# Editing a nanobody against a DeoR-type protein from Chloroflexota

How can a nanobody hold a surface where greasy, polar and charged groups lie side by side? It has to cover nonpolar atoms while finding partners for any polar ones it takes out of water. That is the problem posed by this site on an HTH deoR-type domain-containing protein from Chloroflexota.

Target sequence: MKLTRQSKIRELVEDRGQISVIELNQLLSVSEATIRRDLEELAQMGWIRRAHGGAIKVERAEREPPILMRQQEQSAEKKRIGKTAASMVSKGQTIFLGSGSTVETIVPHIRHVEDLAVITNSVPVINQLAGLSNVEMIVIGGMLRQSELSMVGHIAEMAVREFRADLVFMGMRAIDAEHGFTSDFMPEATTDRAILQIAPHAVVVADHTKFGRVSTMFLAPVTAVRTIITDKALNATIVSELQDKGLAVHLV

Starting nanobody: EVQLQASGGGFVQPGGSLRLSCAASGYLSVFSVIGWFRQAPGKEREFVSAIKTIGEATTYYADSVKGRFTISRDNSKNTVYLQMNSLRAEDTATYYCAPSRSATLTSSPSEYDYWGQGTQVTVSS

A model of the two together, with the target as the first chain:
């Protein structure tokens, strides 16, 4: 009955991508009040998302391909995102650059910033900045996550806590306004939590494909950052949900 | 918390020019948009101009000031400027700058979070 009804609602949302309260009322012959209650319960359990008088399918984040493959995906979007993120960087700042193919796109635009200090746990970032006399680089050591080319784990966490930055730039595996930032690898999640604490302004850089998705490990609520920079293909409903949480969402 | 301070007001003759400054006590990039508003005695605050502080320096102007006023920013000095040319008596007001956390350029006062001290501009012959 209730469990069977809710299972049917999940099937309908999965099959159609979205469905309204009115449509569910007609299909299931139960009151709109009952359907709204069912949708709220299903949304709290992470099976669906509430929107616009109905429900939208929640995409579960699949295992992410290695960073070297991701560098070629959404390349134009990532380049625009990185250029806009770089505009936040000023002479004399200390910044943290995290791992991920989107964060990498920031680096070409900041190579000439004078008196810049960069803290990073990313091998690609180290490689792009090595040898520059205008950049003081602090390399966070730790266990190398081969698929991401990043240093993570307890040693990385401890090292990160010794520093403070003006800005943090980081990517995210999966972003959902209600369920927060989520990841698929616990040592990365715990390292990233430490990274979020070292600056008053954390900025998430991610293309639109990372949104509306939930992965296995909870990292932080979306309110742990002040700014998200993403591309214009991001669903307007998701943009509004993030803005309602108080985040600045830049579409580029 | 980063604060904004408006300055540069003064007395000027009609047709004259002034440049107002909106200086941040920290990095300008903590805000997404900075706007200028003005208020004459006995009137409501009126939108003047706004600028994005992240990415391209996209601007937005009230119709009453287009072509006469130019908003700009210098992130290295953490300051937004309002260059006011061809000033008229009706431009007389207290000018306020205020930040917005919305990434959208808007004329709506409700989208701006903080209203500090203003700077007086008086245009009189």
């Amino acid at each position: 009955m209730k469990l069977t009804r809710q299972s049917k609602i999940r099937e309908l949302v999965e099959d159609r991508g979205q469905i309204s309260v009115i449509e569910l009322n007609q299909l299931l012959s139960v009151s709109e009040a009952t359907i709204r209650r069912d949708l709220e319960e299903l949304a709290q359990m992470g099976w669906i998302r509430r929107a616009h008088g109905g429900a939208i399918k929640v995409e579960r984040a699949e295992r992410e391909p290695p960073i070297l493959m991701r560098q070629q995906e959404q390349s134009a979007e990532k380049k625009r995102i990185g250029k806009t993120a770089a505009s936040m960087v000023s002479k004399g700042q200390t910044i943290f650059l995290g791992s991920g193919s989107t964060v990498e796109t920031i680096v070409p635009h900041i190579r000439h910033v004078e008196d810049l200090a960069v803290i990073t746990n990313s091998v690609p970032v180290i490689n792009q900045l090595a040898g520059l006399s205008n950049v003081e680089m602090i390399v966070i050591g730790g266990m190398l996550r081969q698929s991401e080319l990043s240093m993570v784990g307890h040693i990385a966490e401890m090292a990160v806590r010794e520093f403070r930055a003006d800005l943090v730039f980081m990517g995210m595996r999966a972003i959902d306004a209600e369920h927060g930032f989520t990841s698929d690898f616990m040592p990365e999640a715990t390292t990233d939590r430490a990274i979020l604490q070292i600056a008053p302004h954390a900025v998430v850089v991610a293309d639109h494909t990372k949104f509306g998705r939930v992965s296995t490990m909870f990292l932080a609520p979306v309110t742990a950052v002040r700014t998200i920079i993403t591309d214009k293909a991001l669903n307007a409903t998701i943009v509004s949900e993030l803005q309602d949480k108080g985040l600045a969402v830049h579409l580029v | 918390e980063v604060q904004l301070q408006a300055s540069g007001g003064g007395f000027v003759q009609p047709g004259g020019s002034l440049r107002l400054s909106c200086a941040a006590s920290g990095y300008l990039s903590v805000f997404s948009v900075i706007g200028w508003f003005r208020q004459a005695p006995g009137k409501e605050r009126e939108f003047v101009s706004a600028i994005k502080t992240i990415g391209e320096a996209t601007t937005y102007y009230a119709d009453s000031v287009k072509g006469r006023f130019t908003i700009s920013r210098d992130n290295s000095k953490n300051t937004v400027y309002l260059q006011m040319n061809s000033l008229r008596a009706e431009d007389t007001a207290t000018y306020y700058c205020a930040p917005s956390r919305s990434a959208t350029l808007t004329s709506s006062p409700s989208e701006y979070d903080y209203w500090g001290q203003g700077t007086q501009v008086t245009v009189s012959s």

Residues are numbered sequentially along each chain, with no antibody numbering scheme. Every structure and binding outcome here is a prediction from modeling, and none is measured.

At the start, the binder's CDR1 loop meets target M88, Q93, D166, R226 and H250. CDR2 meets target S87, M88 and H250, and CDR3 also rests on H250. Each design is compared with the baseline, the best design up to that point.

## Y27N

I'm curious whether Y27N, in CDR1, leaves the target bound more firmly than the baseline does.

Prediction: Yes, far more firmly. The binder's Y27 lies against target Q93 and D166, whereas the smaller N27 rests on H201, and the pose shifts. Binder S29 trades its hydrogen bond with the backbone of M88 for packing and hydrogen bonds with T227. Binder S32 loses its hydrogen bond to H250, and A103 no longer leans on that histidine.

Removing the bulky ring plausibly lets the loop settle into a better position, so the gain may reflect the whole rearrangement. Y27N becomes the baseline.

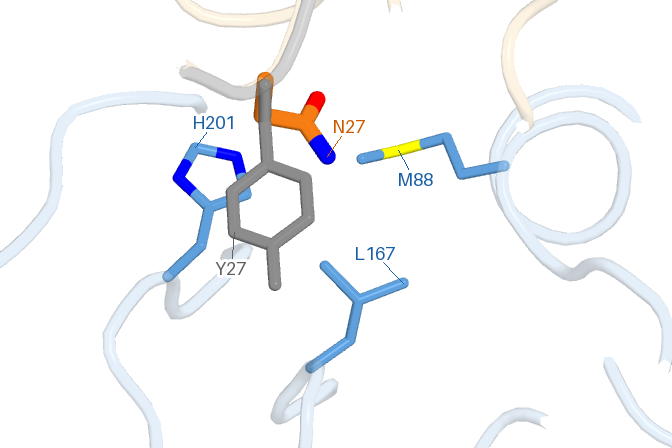
Y27N near target M88, L167 and H201, with the old binder overlaid on the new pose, the old side chain gray, the new one orange and target residues blue. Only one of the repeated predictions is pictured each time, with dashes for its possible hydrogen bonds; the text follows the consensus of the predictions, so the two can differ.

## F31N

I only have budget for variants predicted to improve binding. Does F31N, in CDR1, qualify?

Prediction: It doesn't; binding drops sharply. Phenylalanine and asparagine both only graze target A248 and H250, so the contacts do not explain the loss. The ring may help shape the binder's own loop in a way a small amide cannot.

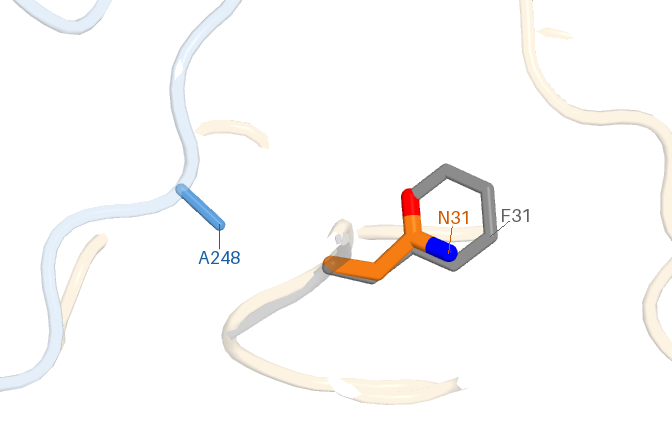
F31N beside target A248.

## S32L

In what direction, if any, would S32L in CDR1 move predicted binding?

Prediction: Steeply downward. The binder's S32 sits lightly against a target strand at A248, V249 and H250. With leucine, the model finds no reliable placement for the binder. A branched, nonpolar side chain may be too large for the gap.

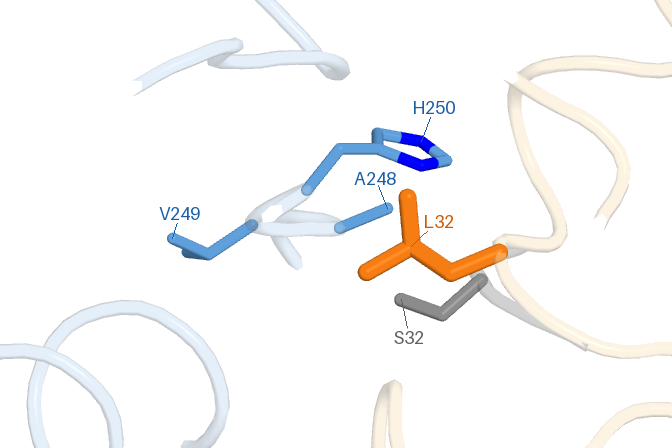
S32L overlaid on the baseline pose, by target A248, V249 and H250.

## S32Y

Is the S32Y variant a stronger predicted binder than the baseline?

Prediction: No, much weaker. Tyrosine retains a hydroxyl but carries it on a large ring, and serine's light touch on the target strand again gives way to an uncertain pose. Together with leucine, this suggests that space is limited here.

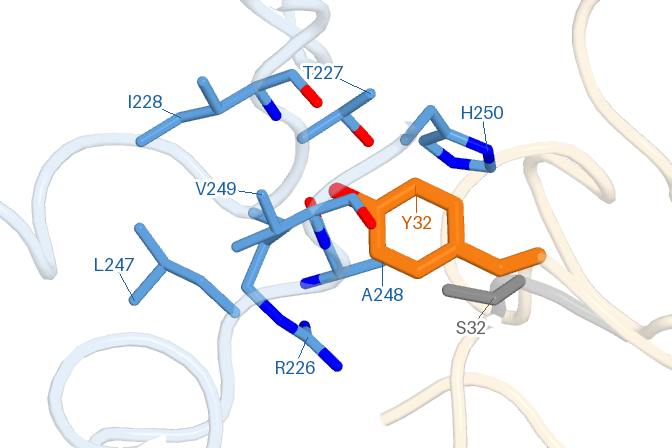
S32Y overlaid on the baseline pose, near target R226, T227 and the stretch from L247 to H250.

## S29F

Does S29F, in CDR1, reduce the binder's predicted affinity?

Prediction: Yes, it reduces it greatly. The binder's S29 nestles against target M88 and T227. Its hydroxyl hydrogen-bonds to H201 and T227, and further hydrogen bonds involving backbone link it to T227 and H250.

Phenylalanine covers M88, L167 and H201, but of those bonds it keeps only the backbone link to T227. Binder N27 gains a hydrogen bond to H201. The new contacts apparently cannot repay the loss of serine's polar network.

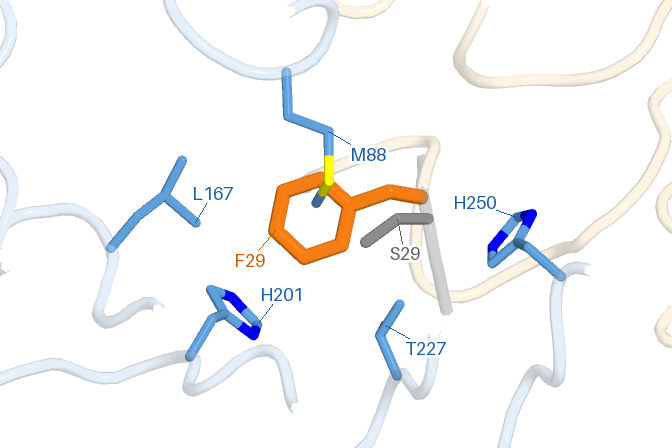
S29F among target M88, L167, H201, T227 and H250.

## F31R

Relative to the baseline, is F31R expected to be a tighter or a looser binder?

Prediction: Much looser. Phenylalanine brushes target A248 and H250, while the arginine design has no dependable pose. Losing the ring may unsettle the loop, and a positive charge near target R226 could add to the cost.

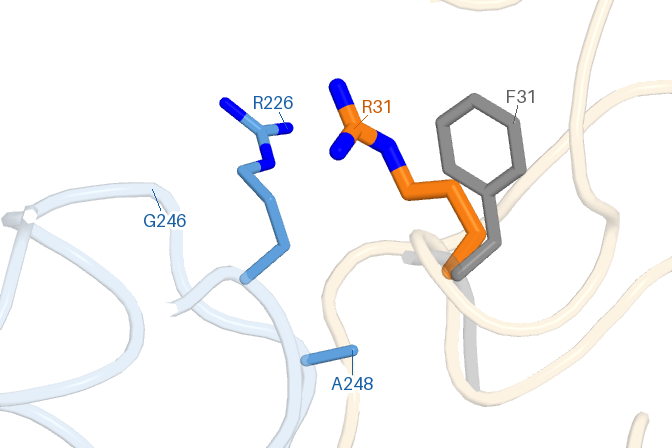
F31R near target R226, G246 and A248.

## S102D

I would appreciate your insight: does S102D, in CDR3, hold the target more firmly than the baseline?

Prediction: No, far less firmly. Serine and aspartate each make only faint contact with target Q243, which leaves the drop unexplained. One possibility is that the carboxylate gives up some water without gaining a charged partner.

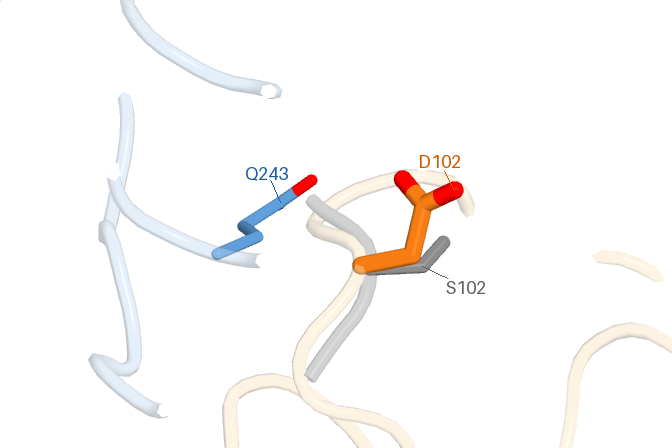
S102D beside target Q243.

## G55S

My budget covers only predicted gains in binding. Does G55S, in CDR2, qualify?

Prediction: It doesn't; binding falls a long way. The binder's G55 makes a backbone hydrogen bond with S87, on a target helix. With serine, no pose can be trusted. Glycine permits close approach and unusual backbone angles, and even a small side chain may interfere with either.

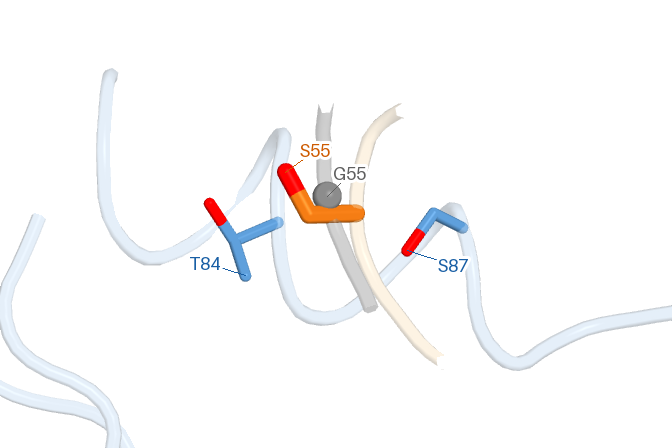
G55S next to target T84 and S87.

## F31Y

Which way, if at all, would F31Y move predicted binding?

Prediction: Upward. Like phenylalanine, tyrosine only skims target A248 and H250, so no new contact accounts for the gain. It preserves the aromatic ring that asparagine and arginine lack, and its hydroxyl may suit a partly exposed position. The baseline is now Y27N/F31Y.

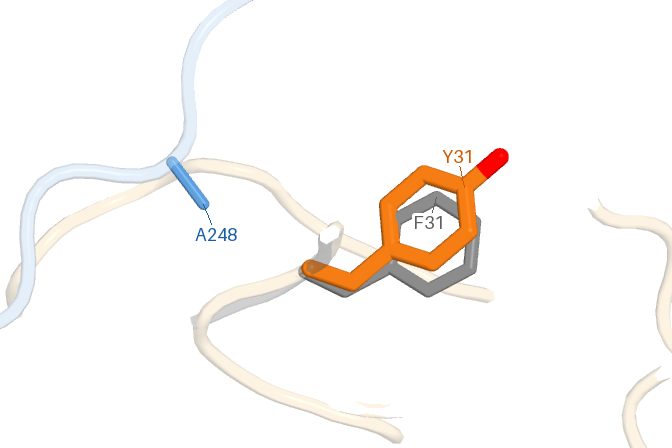
F31Y beside target A248.

## V30A

Is V30A, in CDR1, predicted to bind more strongly than the baseline?

Prediction: No, far more weakly. The binder's V30 packs against target R226, whose long side chain offers nonpolar surface as well as charge. Alanine makes only glancing contact with H201, R226, T227 and A248. Binder R101 also ceases to lie close to R226, which should ease repulsion, but the lost packing seems to matter more.

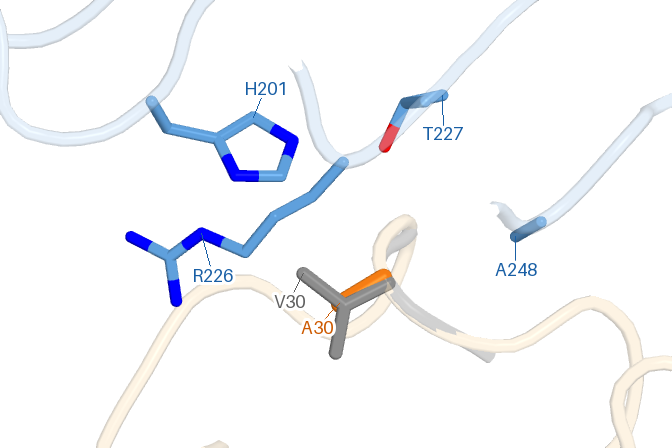
V30A among target H201, R226, T227 and A248.

## G55I

Does G55I lower the expected affinity for the target?

Prediction: Yes, by a wide margin. Isoleucine puts a branched side chain where glycine makes its backbone hydrogen bond with target S87, and the complex can no longer be placed with confidence. Since serine fares poorly too, the likely problem is having a side chain here at all.

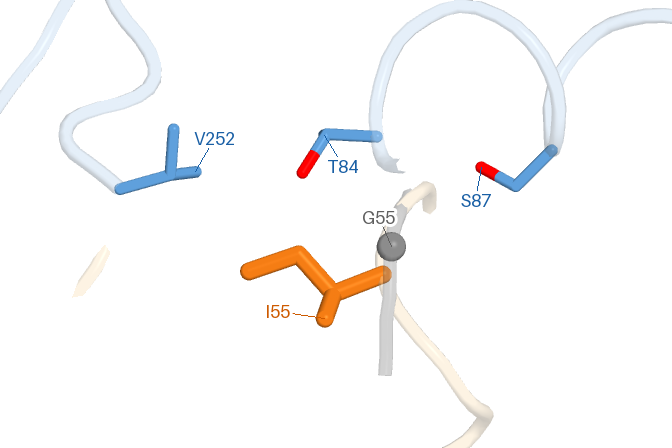
G55I near target T84, S87 and V252.

## Y31L

Compared with the baseline, is Y31L a tighter or a looser binder in the model?

Prediction: Far looser. Tyrosine's slight contact with target A248 and H250 gives way to an unresolved pose. Leucine is nonpolar but lacks a flat ring. The residues tried here therefore point to aromatic shape as the useful feature, perhaps as support for CDR1.

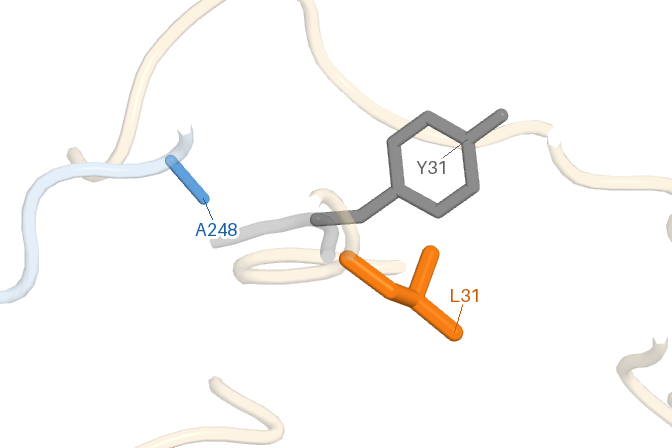
Y31L overlaid on the baseline pose, beside target A248.

## V30I

I wonder whether V30I leaves the target more firmly bound than the baseline does.

Prediction: No, less firmly, though the loss is milder than with alanine. Valine and isoleucine both press on target R226, so the contacts give no clear reason. Valine may be the closest fit, with alanine too short and isoleucine a little too long.

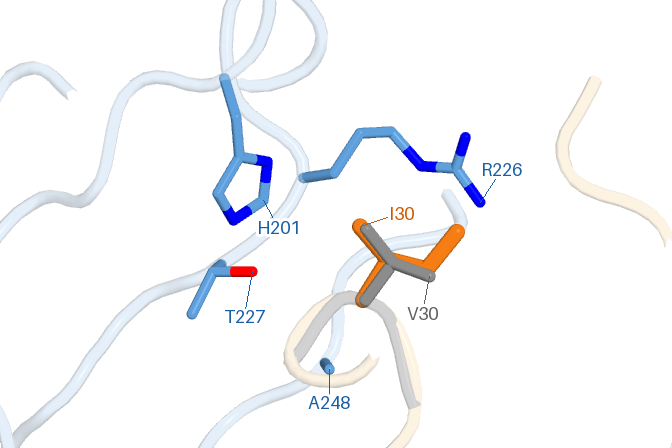
V30I among target H201, R226, T227 and A248.

## I54N

I can fund only variants expected to bind better. Does I54N, in CDR2, qualify?

Prediction: It doesn't; binding goes down heavily. The binder's I54 fits against target T84, M88, I229 and H250, bridging a helix and the neighboring strands. The asparagine design has no convincing pose. A polar amide is probably a poor match for this largely nonpolar patch.

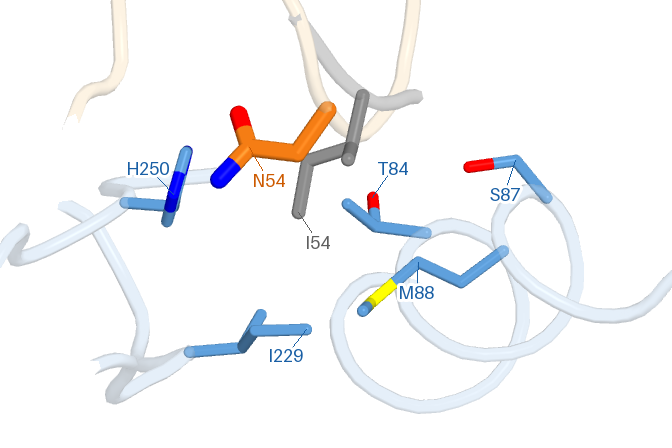
I54N overlaid on the baseline pose, among target T84, S87, M88, I229 and H250.

## What does this target want from a binder?

The best design is Y27N/F31Y. It has a confidently modeled interface and is predicted to bind far better than the starting nanobody.

Final sequence: EVQLQASGGGFVQPGGSLRLSCAASGNLSVYSVIGWFRQAPGKEREFVSAIKTIGEATTYYADSVKGRFTISRDNSKNTVYLQMNSLRAEDTATYYCAPSRSATLTSSPSEYDYWGQGTQVTVSS

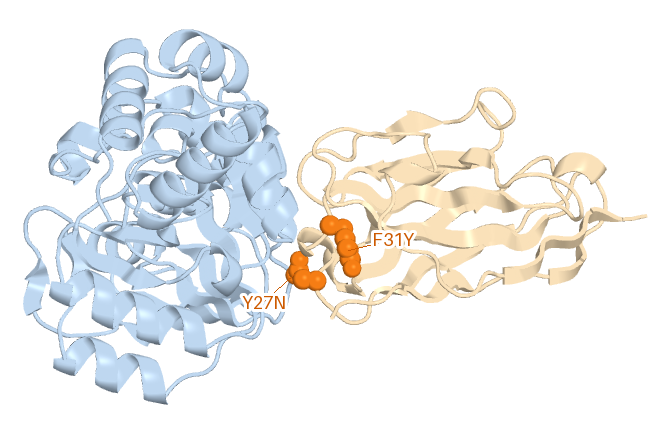
The whole final complex, with the target pale blue, the binder pale orange and the side chains changed by Y27N/F31Y as orange spheres.

In CDR1, the predictions favor asparagine over tyrosine at binder position 27, resting on target H201. They favor a small hydrogen-bonding serine at 29, linked to target H201, T227 and H250, and a valine at 30 against R226. Position 31 does best with an aromatic ring, preferably tyrosine, despite its minimal contact. Position 32 appears to need a small residue.

In CDR2, they favor nonpolar isoleucine at 54, against target T84, M88, I229 and H250, and glycine at 55 beside S87. In CDR3, binder R101 rests on target G246 and makes a backbone hydrogen bond with Q243, while A103 packs against L251. Neither is edited here, so their preferences remain unknown, as does the cost of R101 lying near the like-charged R226.

The predictions argue against bulk at binder positions 29 and 32, a side chain at 55, shrinking or lengthening V30, losing the ring at 31, a polar amide at 54 and aspartate at 102.